# A minibinder against a Halieaceae metal-binding protein

The site on this metal-binding protein from Halieaceae poses a mixed chemical problem: a binder must cover cysteines, methionines and aliphatic side chains while satisfying the polar loop backbone and charges around them. All structures and binding effects here are computed, and none is measured.

Target sequence: MKMRAHTLAILIGLLLAPRVMASDSQEITLMKVYKSETCGCCLHWMAHLEEHQISSEGVHPQNLASFKEAFGIAPQFQSCHTGVIDDRFVFEGHVPAKHIKQFLESPPSGAIGLSVPGMPVGSPGMEIGDRFDPYTVVQLNADGTTQPFAQISTPSDQF

Starting binder, 64 residues: MITLEEALEFFPDMESEMQAFYNGPGGKLTEDDLRIFFDVQNSYSEDYSEELEEEFEEFLERFR

This is the structural model for those sequences.
Amino acid sequence: MKMRAHTLAILIGLLLAPRVMASDSQEITLMKVYKSETCGCCLHWMAHLEEHQISSEGVHPQNLASFKEAFGIAPQFQSCHTGVIDDRFVFEGHVPAKHIKQFLESPPSGAIGLSVPGMPVGSPGMEIGDRFDPYTVVQLNADGTTQPFAQISTPSDQF
Amino acid sequence: MITLEEALEFFPDMESEMQAFYNGPGGKLTEDDLRIFFDVQNSYSEDYSEELEEEFEEFLERFR
Repeated sequence: MKMRAHTLAILIGLLLAPRVMASDSQEITLMKVYKSETCGCCLHWMAHLEEHQISSEGVHPQNLASFKEAFGIAPQFQSCHTGVIDDRFVFEGHVPAKHIKQFLESPPSGAIGLSVPGMPVGSPGMEIGDRFDPYTVVQLNADGTTQPFAQISTPSDQF
Repeated sequence: MITLEEALEFFPDMESEMQAFYNGPGGKLTEDDLRIFFDVQNSYSEDYSEELEEEFEEFLERFR
């Protein structure tokens, strides 16, 4: 009978199972990036997200404009791409990863996400030499109102 | 200075991107806007070439 040695091994294995992966599991922070197939600045923004521990994947809808309208993003707040996390929160355009993280840590009441309208030069994914256009990160609310979330006056404000 | 329809002649598959520029403050595209977009678009592209650069410059000449 060789059951005594096998019994001891089983007890050790069970103690390891509910471990680091369950307690240290990263939240799945996957940004679905709705964009045209050929958008270069979108890929730059996705690289910025990855550098800041936000995973992303591209999704190429047949009609991107209709998708933005379905999420309630008014035309004046639209950009080249729409990021979505958890099918809940929208991040329209070149939103810095810093502000995405701030928003997700404590989502404001009634907010649906953030927008950087247009494509400001020097925003994440729009870097061209030393050019920089100051911009506002805008909070989008479910009731259709908006408000400033952050003012970006210099490149360092994005980090 | 440059209409959305004119910009889409050079960037036909990029309506969302051109729309974002067009809907910005002023609601128009400048030659500088298109230069910025071209440079960003091609900074990661393996398809960039001096020939593409020349084609883009010829395109911009239409608006001068």

Each variant is made from the best design so far, the incumbent, and compared with it. Target residues are labelled as such; all others are the binder's.

## Helices 2 and 3

Gln41Glu changes a helix 3 residue that hydrogen-bonds to the backbone of target Thr38 and Gly40. The predicted effect on affinity is beneficial. Glu41 bonds to the backbone of target Gly40 and Cys41, whose NH groups plausibly suit a carboxylate. The mutation is carried forward.

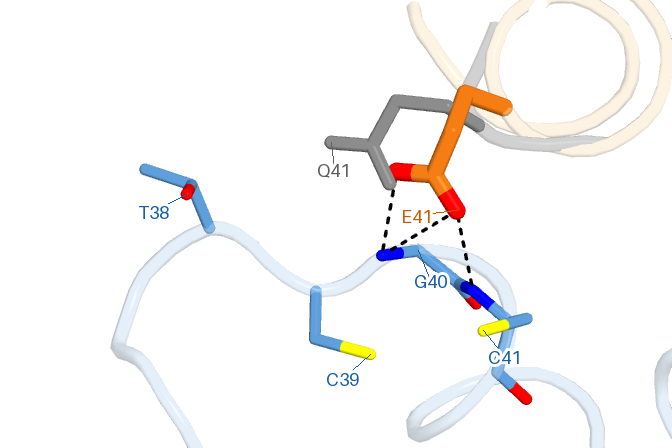
Gln41Glu beside target Thr38 to Cys41, with the old side chain gray, the new one orange and target residues blue. Dashes in these pictures mark polar contacts in a single prediction; some don't hold up in repeat predictions, and the text doesn't count them.

Phe21Trp + Asn23Glu + Phe37Tyr + Tyr44Glu replaces two phenylalanines on target Met119, an asparagine bonded to the backbone of target Pro75, and a tyrosine against target Leu43 and His44. The variant shows poorer predicted binding. It cannot be placed reliably, leaving the cause open.

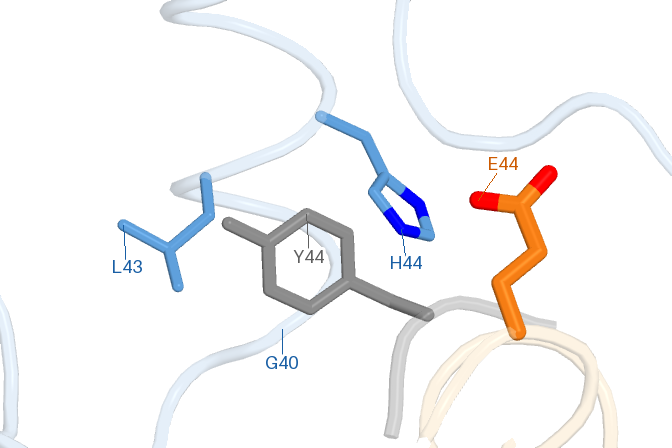
Tyr44Glu with target Gly40, Leu43 and His44.

Asn23Arg + Val40Trp + Glu51Asp alters that asparagine, a valine against target Cys41, Met126 and Ile128, and a helix 4 residue without steady contact. The binder may well bind less avidly, by prediction. Its position is uncertain; tryptophan could overfill the valine's space.

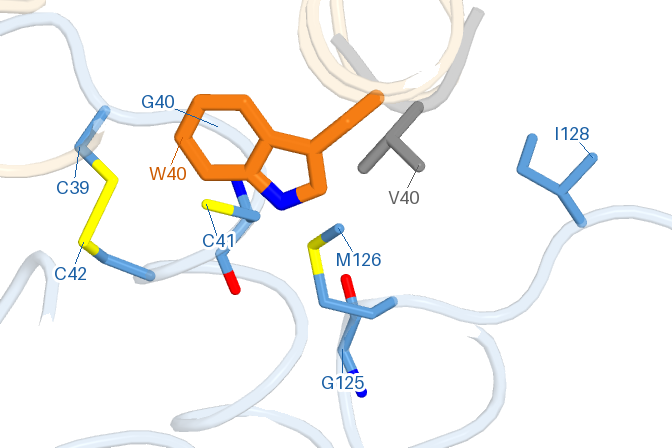
Val40Trp laid onto the incumbent's pose, near target Cys41, Met126 and Ile128.

Gly24Asp + Phe37Tyr + Asp39Gln + Val40Ile revisits Phe37 and Val40, along with Gly24, which grazes target Pro117 and Gly118, and Asp39, which grazes target Ile128. The modelled binder holds on more loosely than the incumbent. Contacts hardly change and do not explain the loss.

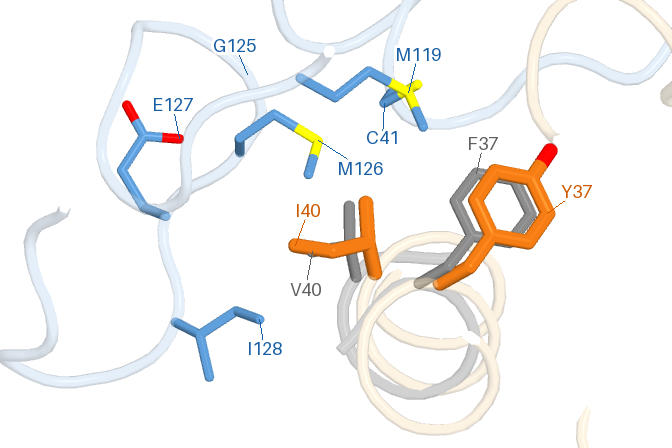
Val40Ile and Phe37Tyr with target Cys41, Met119, Met126 and Ile128.

Asn23Met + Asp39His changes the neighbours of target Pro75 and Ile128. The pair is predicted to be detrimental to binding. No dependable complex emerges, though methionine's inability to replace the amide's hydrogen bond may matter.

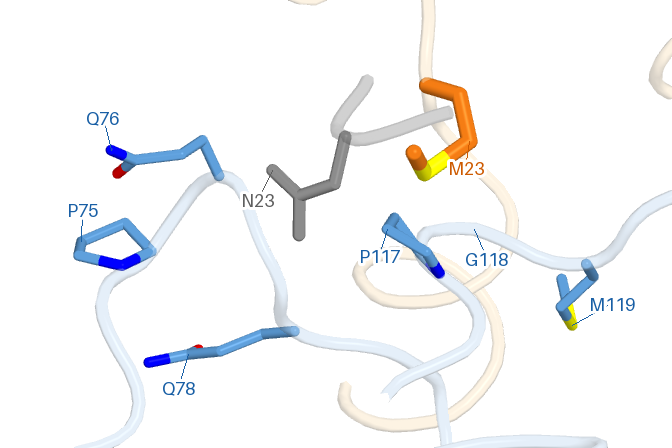
Asn23Met overlaid on the incumbent's pose, near target Pro75, Gln76 and Gln78.

## Helix 2 and target Cys80

Ser16Val + Ala20Asp + Asp32Arg alters a serine on target Cys80, an alanine against target Ser79, Gly118 and Met119, and helix 3's salt bridge to target Arg131. The result is a large predicted affinity loss, with no clear binding mode. A buried charge at position 20 and repulsion between arginines are both plausible causes.

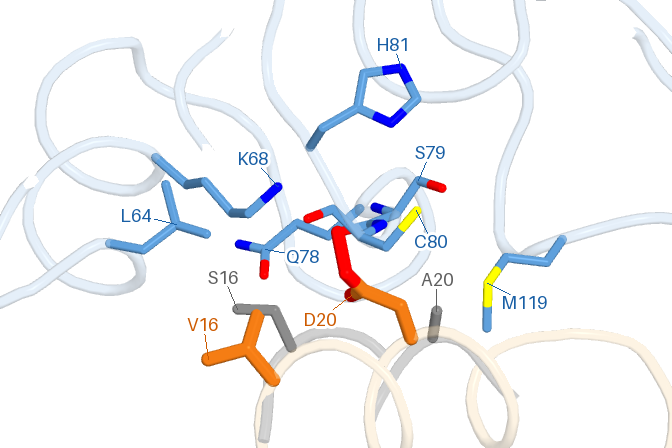
Ala20Asp and Ser16Val with target Leu64, Ser79, Cys80 and Met119.

Met14Tyr + Ser16Thr + Glu17Tyr changes a loop contact with target Thr38, the same serine, and a glutamate that hydrogen-bonds to target Ser36 and lies against target Cys39 and Cys80. The expected effect on affinity is strongly detrimental. The complex is unresolved; a ring may not fit where Glu17 sits.

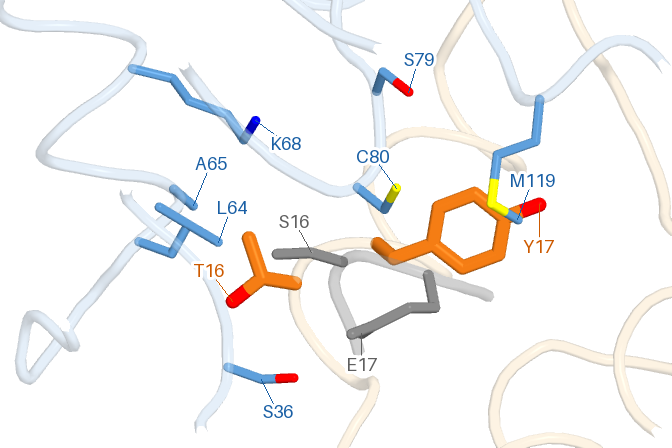
Glu17Tyr and Ser16Thr laid onto the incumbent's pose, near target Ser36, Leu64 and Cys80.

Ala20Leu alone enlarges the side chain facing target Ser79, Gly118 and Met119. The variant shows poorer computed binding. It finds no convincing placement, suggesting room for little more than a methyl group.

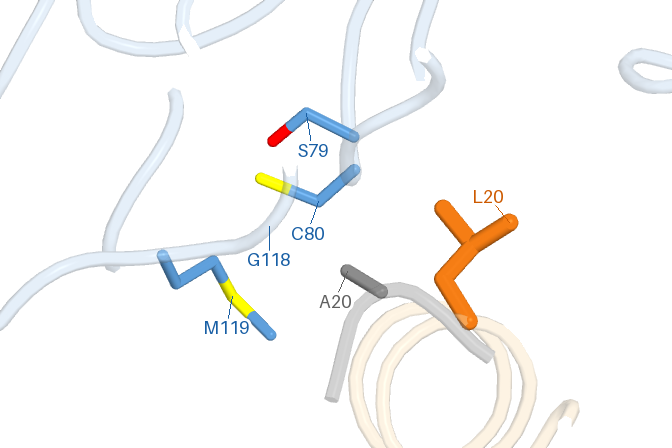
Ala20Leu with target Ser79, Cys80, Gly118 and Met119.

## The helices and their flanking loops

Ser45Tyr changes a residue without steady target contact in the loop after helix 3. The binder may well bind less avidly, the prediction suggests. Tyr45 bonds to the backbone of target Thr38 and Phe21 reaches target Met126, but the Met14 contact, Asn23 hydrogen bond and Asp32 salt bridge disappear, perhaps outweighing those gains.

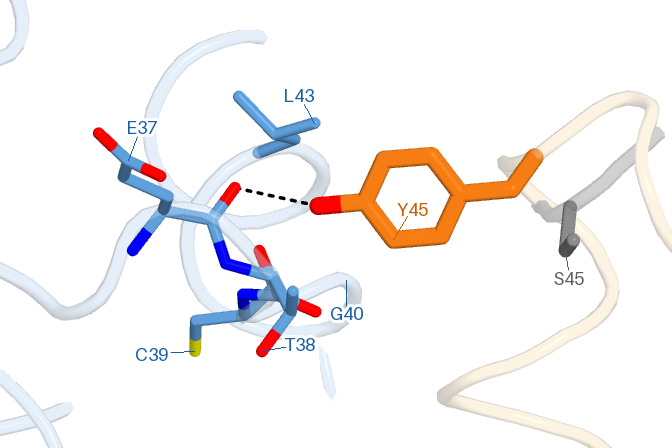
Ser45Tyr with target Glu37, Thr38, Gly40 and Leu43.

Glu17Ser + Ala20Tyr + Val40Asn changes residues facing target Ser36, Ser79 and Met126, respectively. The binder is expected to hold on more loosely than the incumbent. Its contacts are uncertain, but lost reach, crowding and polarity in a greasy patch could each contribute.

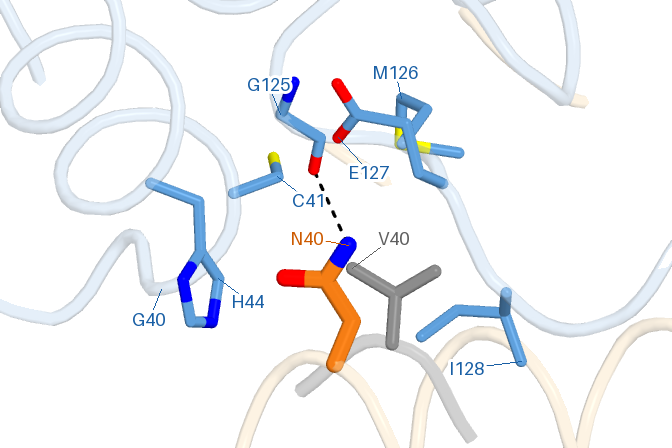
Val40Asn with target Cys41, Met126 and Ile128.

Ser16Val + Val40Ile adds carbon at residues touching target Cys80 and Met126, respectively. The pair is predicted to be neutral for binding. Both keep their packing, and the Ile40 backbone bonds to target His44. Elsewhere, Asp33 takes over Asp32's salt bridge, and new packing may offset the lost Met14 contact and Asn23 bond. The incumbent stays.

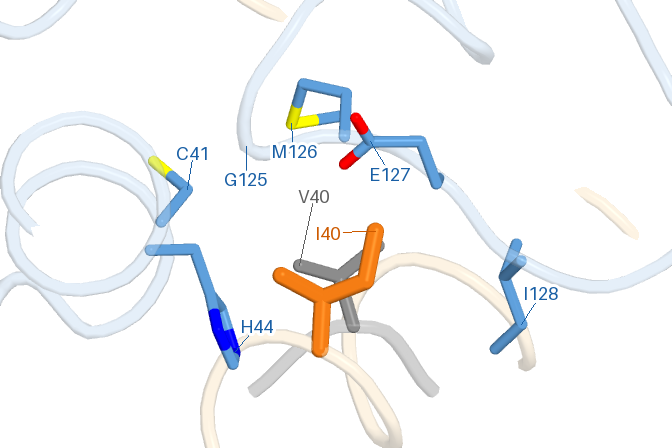
Val40Ile with target Cys41, His44, Met126 and Ile128.

Pro25Lys + Asp39His + Tyr44Phe changes a helix 2 proline without steady contact, the aspartate near target Ile128, and the ring on target Leu43 and His44. The variant yields a predicted affinity gain and becomes the incumbent. Lys25 forms a salt bridge with target Asp133, while His39 and Phe44 keep their predecessors' contacts. The bridge is a plausible reason, though no variant isolates it.

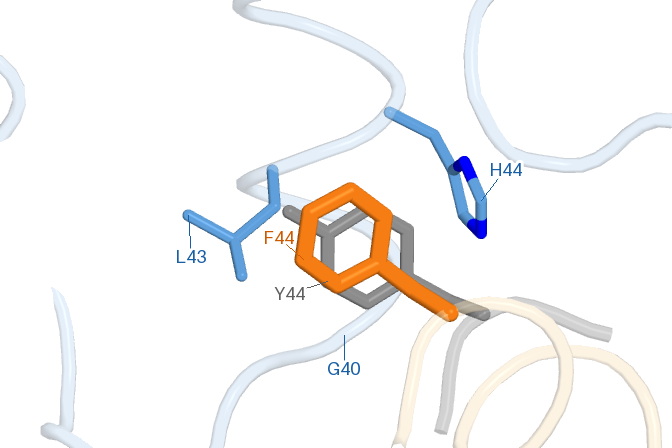
Tyr44Phe with target Gly40, Leu43 and His44.

In Met14Asn + Ser16Val + Val40Ile + Ser45Tyr, the outgoing methionine only brushes target Thr38, and Ser16 target Leu64 and Cys80; Val40 has its usual contacts and Ser45 no steady ones. The computed effect on affinity is beneficial, and all four are kept. Asn14 bonds to the backbone of target Thr38, Val16 settles against target Leu64 and Cys80, and the Ile40 backbone bonds to target His44. Tyr45 bonds to the backbone of target Glu37 and covers target Thr38, Gly40 and Leu43. Three of these mutations bring no gain in earlier variants, so their value probably depends on their company.

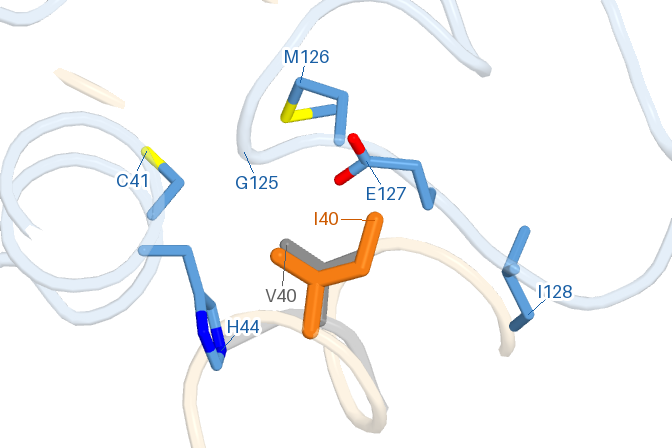
Val40Ile beside target Cys41, His44 and Met126.

## The face opposite target Ser36 and Met119

Glu17Val + Ala20Met + Ile36Leu + Phe37Leu replaces the glutamate, now bonded to both target Ser36 and the backbone of target Cys39, two more residues on target Met119, and an isoleucine against target Val121, Ile128 and Arg131. The variant shows much poorer predicted binding and no trustworthy placement. Lost hydrogen bonds and crowding at position 20 are likely contributors.

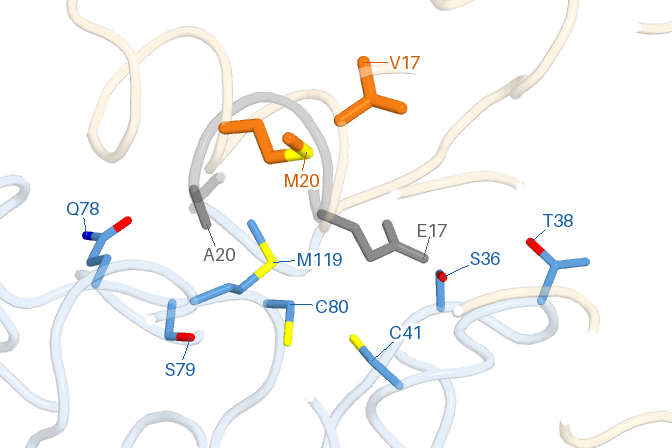
Glu17Val and Ala20Met with target Ser36, Ser79, Cys80 and Met119.

Glu17Asp + Ala20Ile + Asp32Phe + Ser43Thr alters the same helix 2 pair, the bridge to target Arg131, and a hydrogen bond to target His44. As modelled, the binder may well bind far less avidly. Asp17 touches only target Cys39 and loses both hydrogen bonds, suggesting that charge without reach is insufficient. The salt bridge and Val16's packing also vanish, while Ile20 and Thr43 retain their contacts.

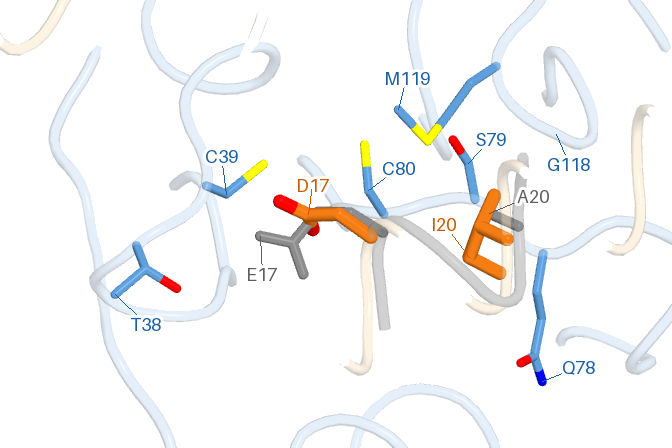
Glu17Asp and Ala20Ile with target Cys39, Ser79, Gly118 and Met119.

Glu17Met + Asp32Glu + Phe44Tyr changes the partners of target Ser36, Arg131 and Leu43, respectively. The predicted hold is looser than the incumbent's. Glu32 and Tyr44 preserve their contacts, whereas Met17 rests on target Cys39 and Cys80 without hydrogen bonds, and Asp13, Asn14 and Ile40 lose theirs too. This points tentatively to position 17.

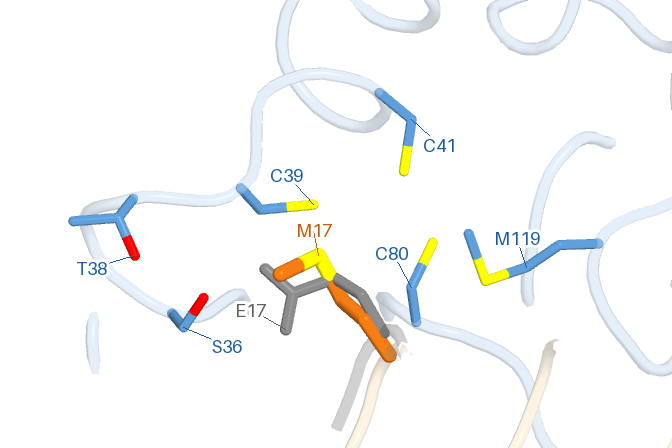
Glu17Met with target Ser36, Cys39, Cys80 and Met119.

## The periphery

Lys28Arg + Leu52Glu changes a loop residue and a helix 4 residue, neither in steady contact with the target. The pair is predicted to be beneficial for binding and is kept. Neither new residue makes steady contact either. Ala20 regains target Gly118, while Glu17's bond to target Cys39 and Ser43's to target His44 lapse, so the contacts do not explain the gain.

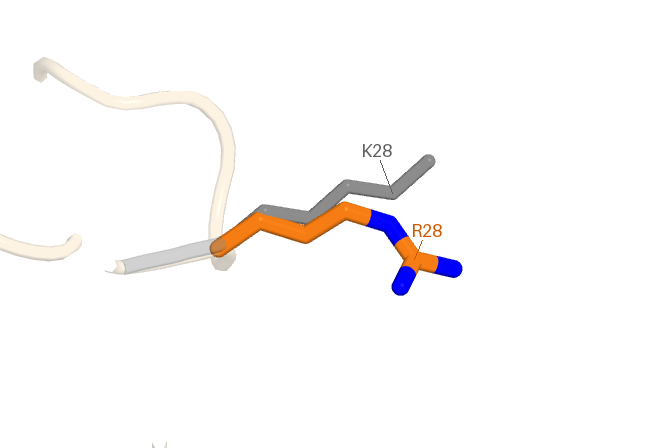
Lys28Arg, with no target residue close enough to draw.

## The whole interface

This last incumbent is the best design overall, with a confidently modelled interface and far better predicted binding than the start.

Final sequence: MITLEEALEFFPDNEVEMQAFYNGKGGRLTEDDLRIFFHIENSFYEDYSEEEEEEFEEFLERFR

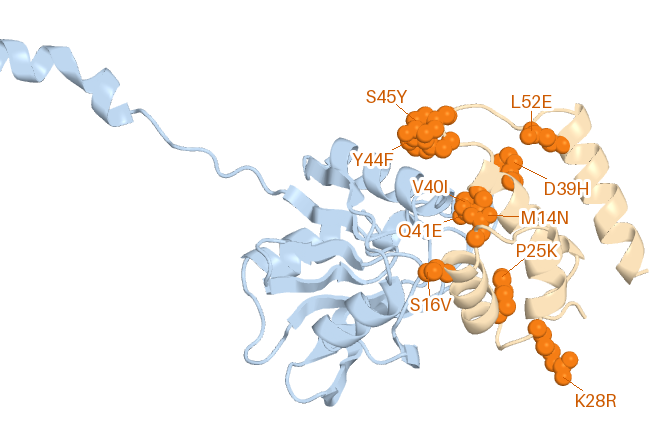
The final complex, with the target pale blue, the binder pale orange and side chains that differ from the start as orange spheres.

The predictions favor glutamates at positions 17 and 41, bonding to target Ser36 and the backbone of target Gly40 and Cys41, with Asp13 and Asn14 engaging target Thr38. Around these they favor nonpolar cover: Val16 on target Leu64 and Cys80, a small Ala20 and aromatic Phe21 and Phe37 on target Met119, Ile36 on target Val121, Ile40 on target Met126, and rings at 44 and 45 on target Leu43. Lys25 and Asp32 complement the charges of target Asp133 and Arg131.

They disfavor enlarging Ala20 and, on the evidence of combined mutations only, replacing Glu17 or Phe37, removing the negative charge at 32, or putting a very bulky or polar side chain at 40. Tyr45 is favored only in combination with other mutations.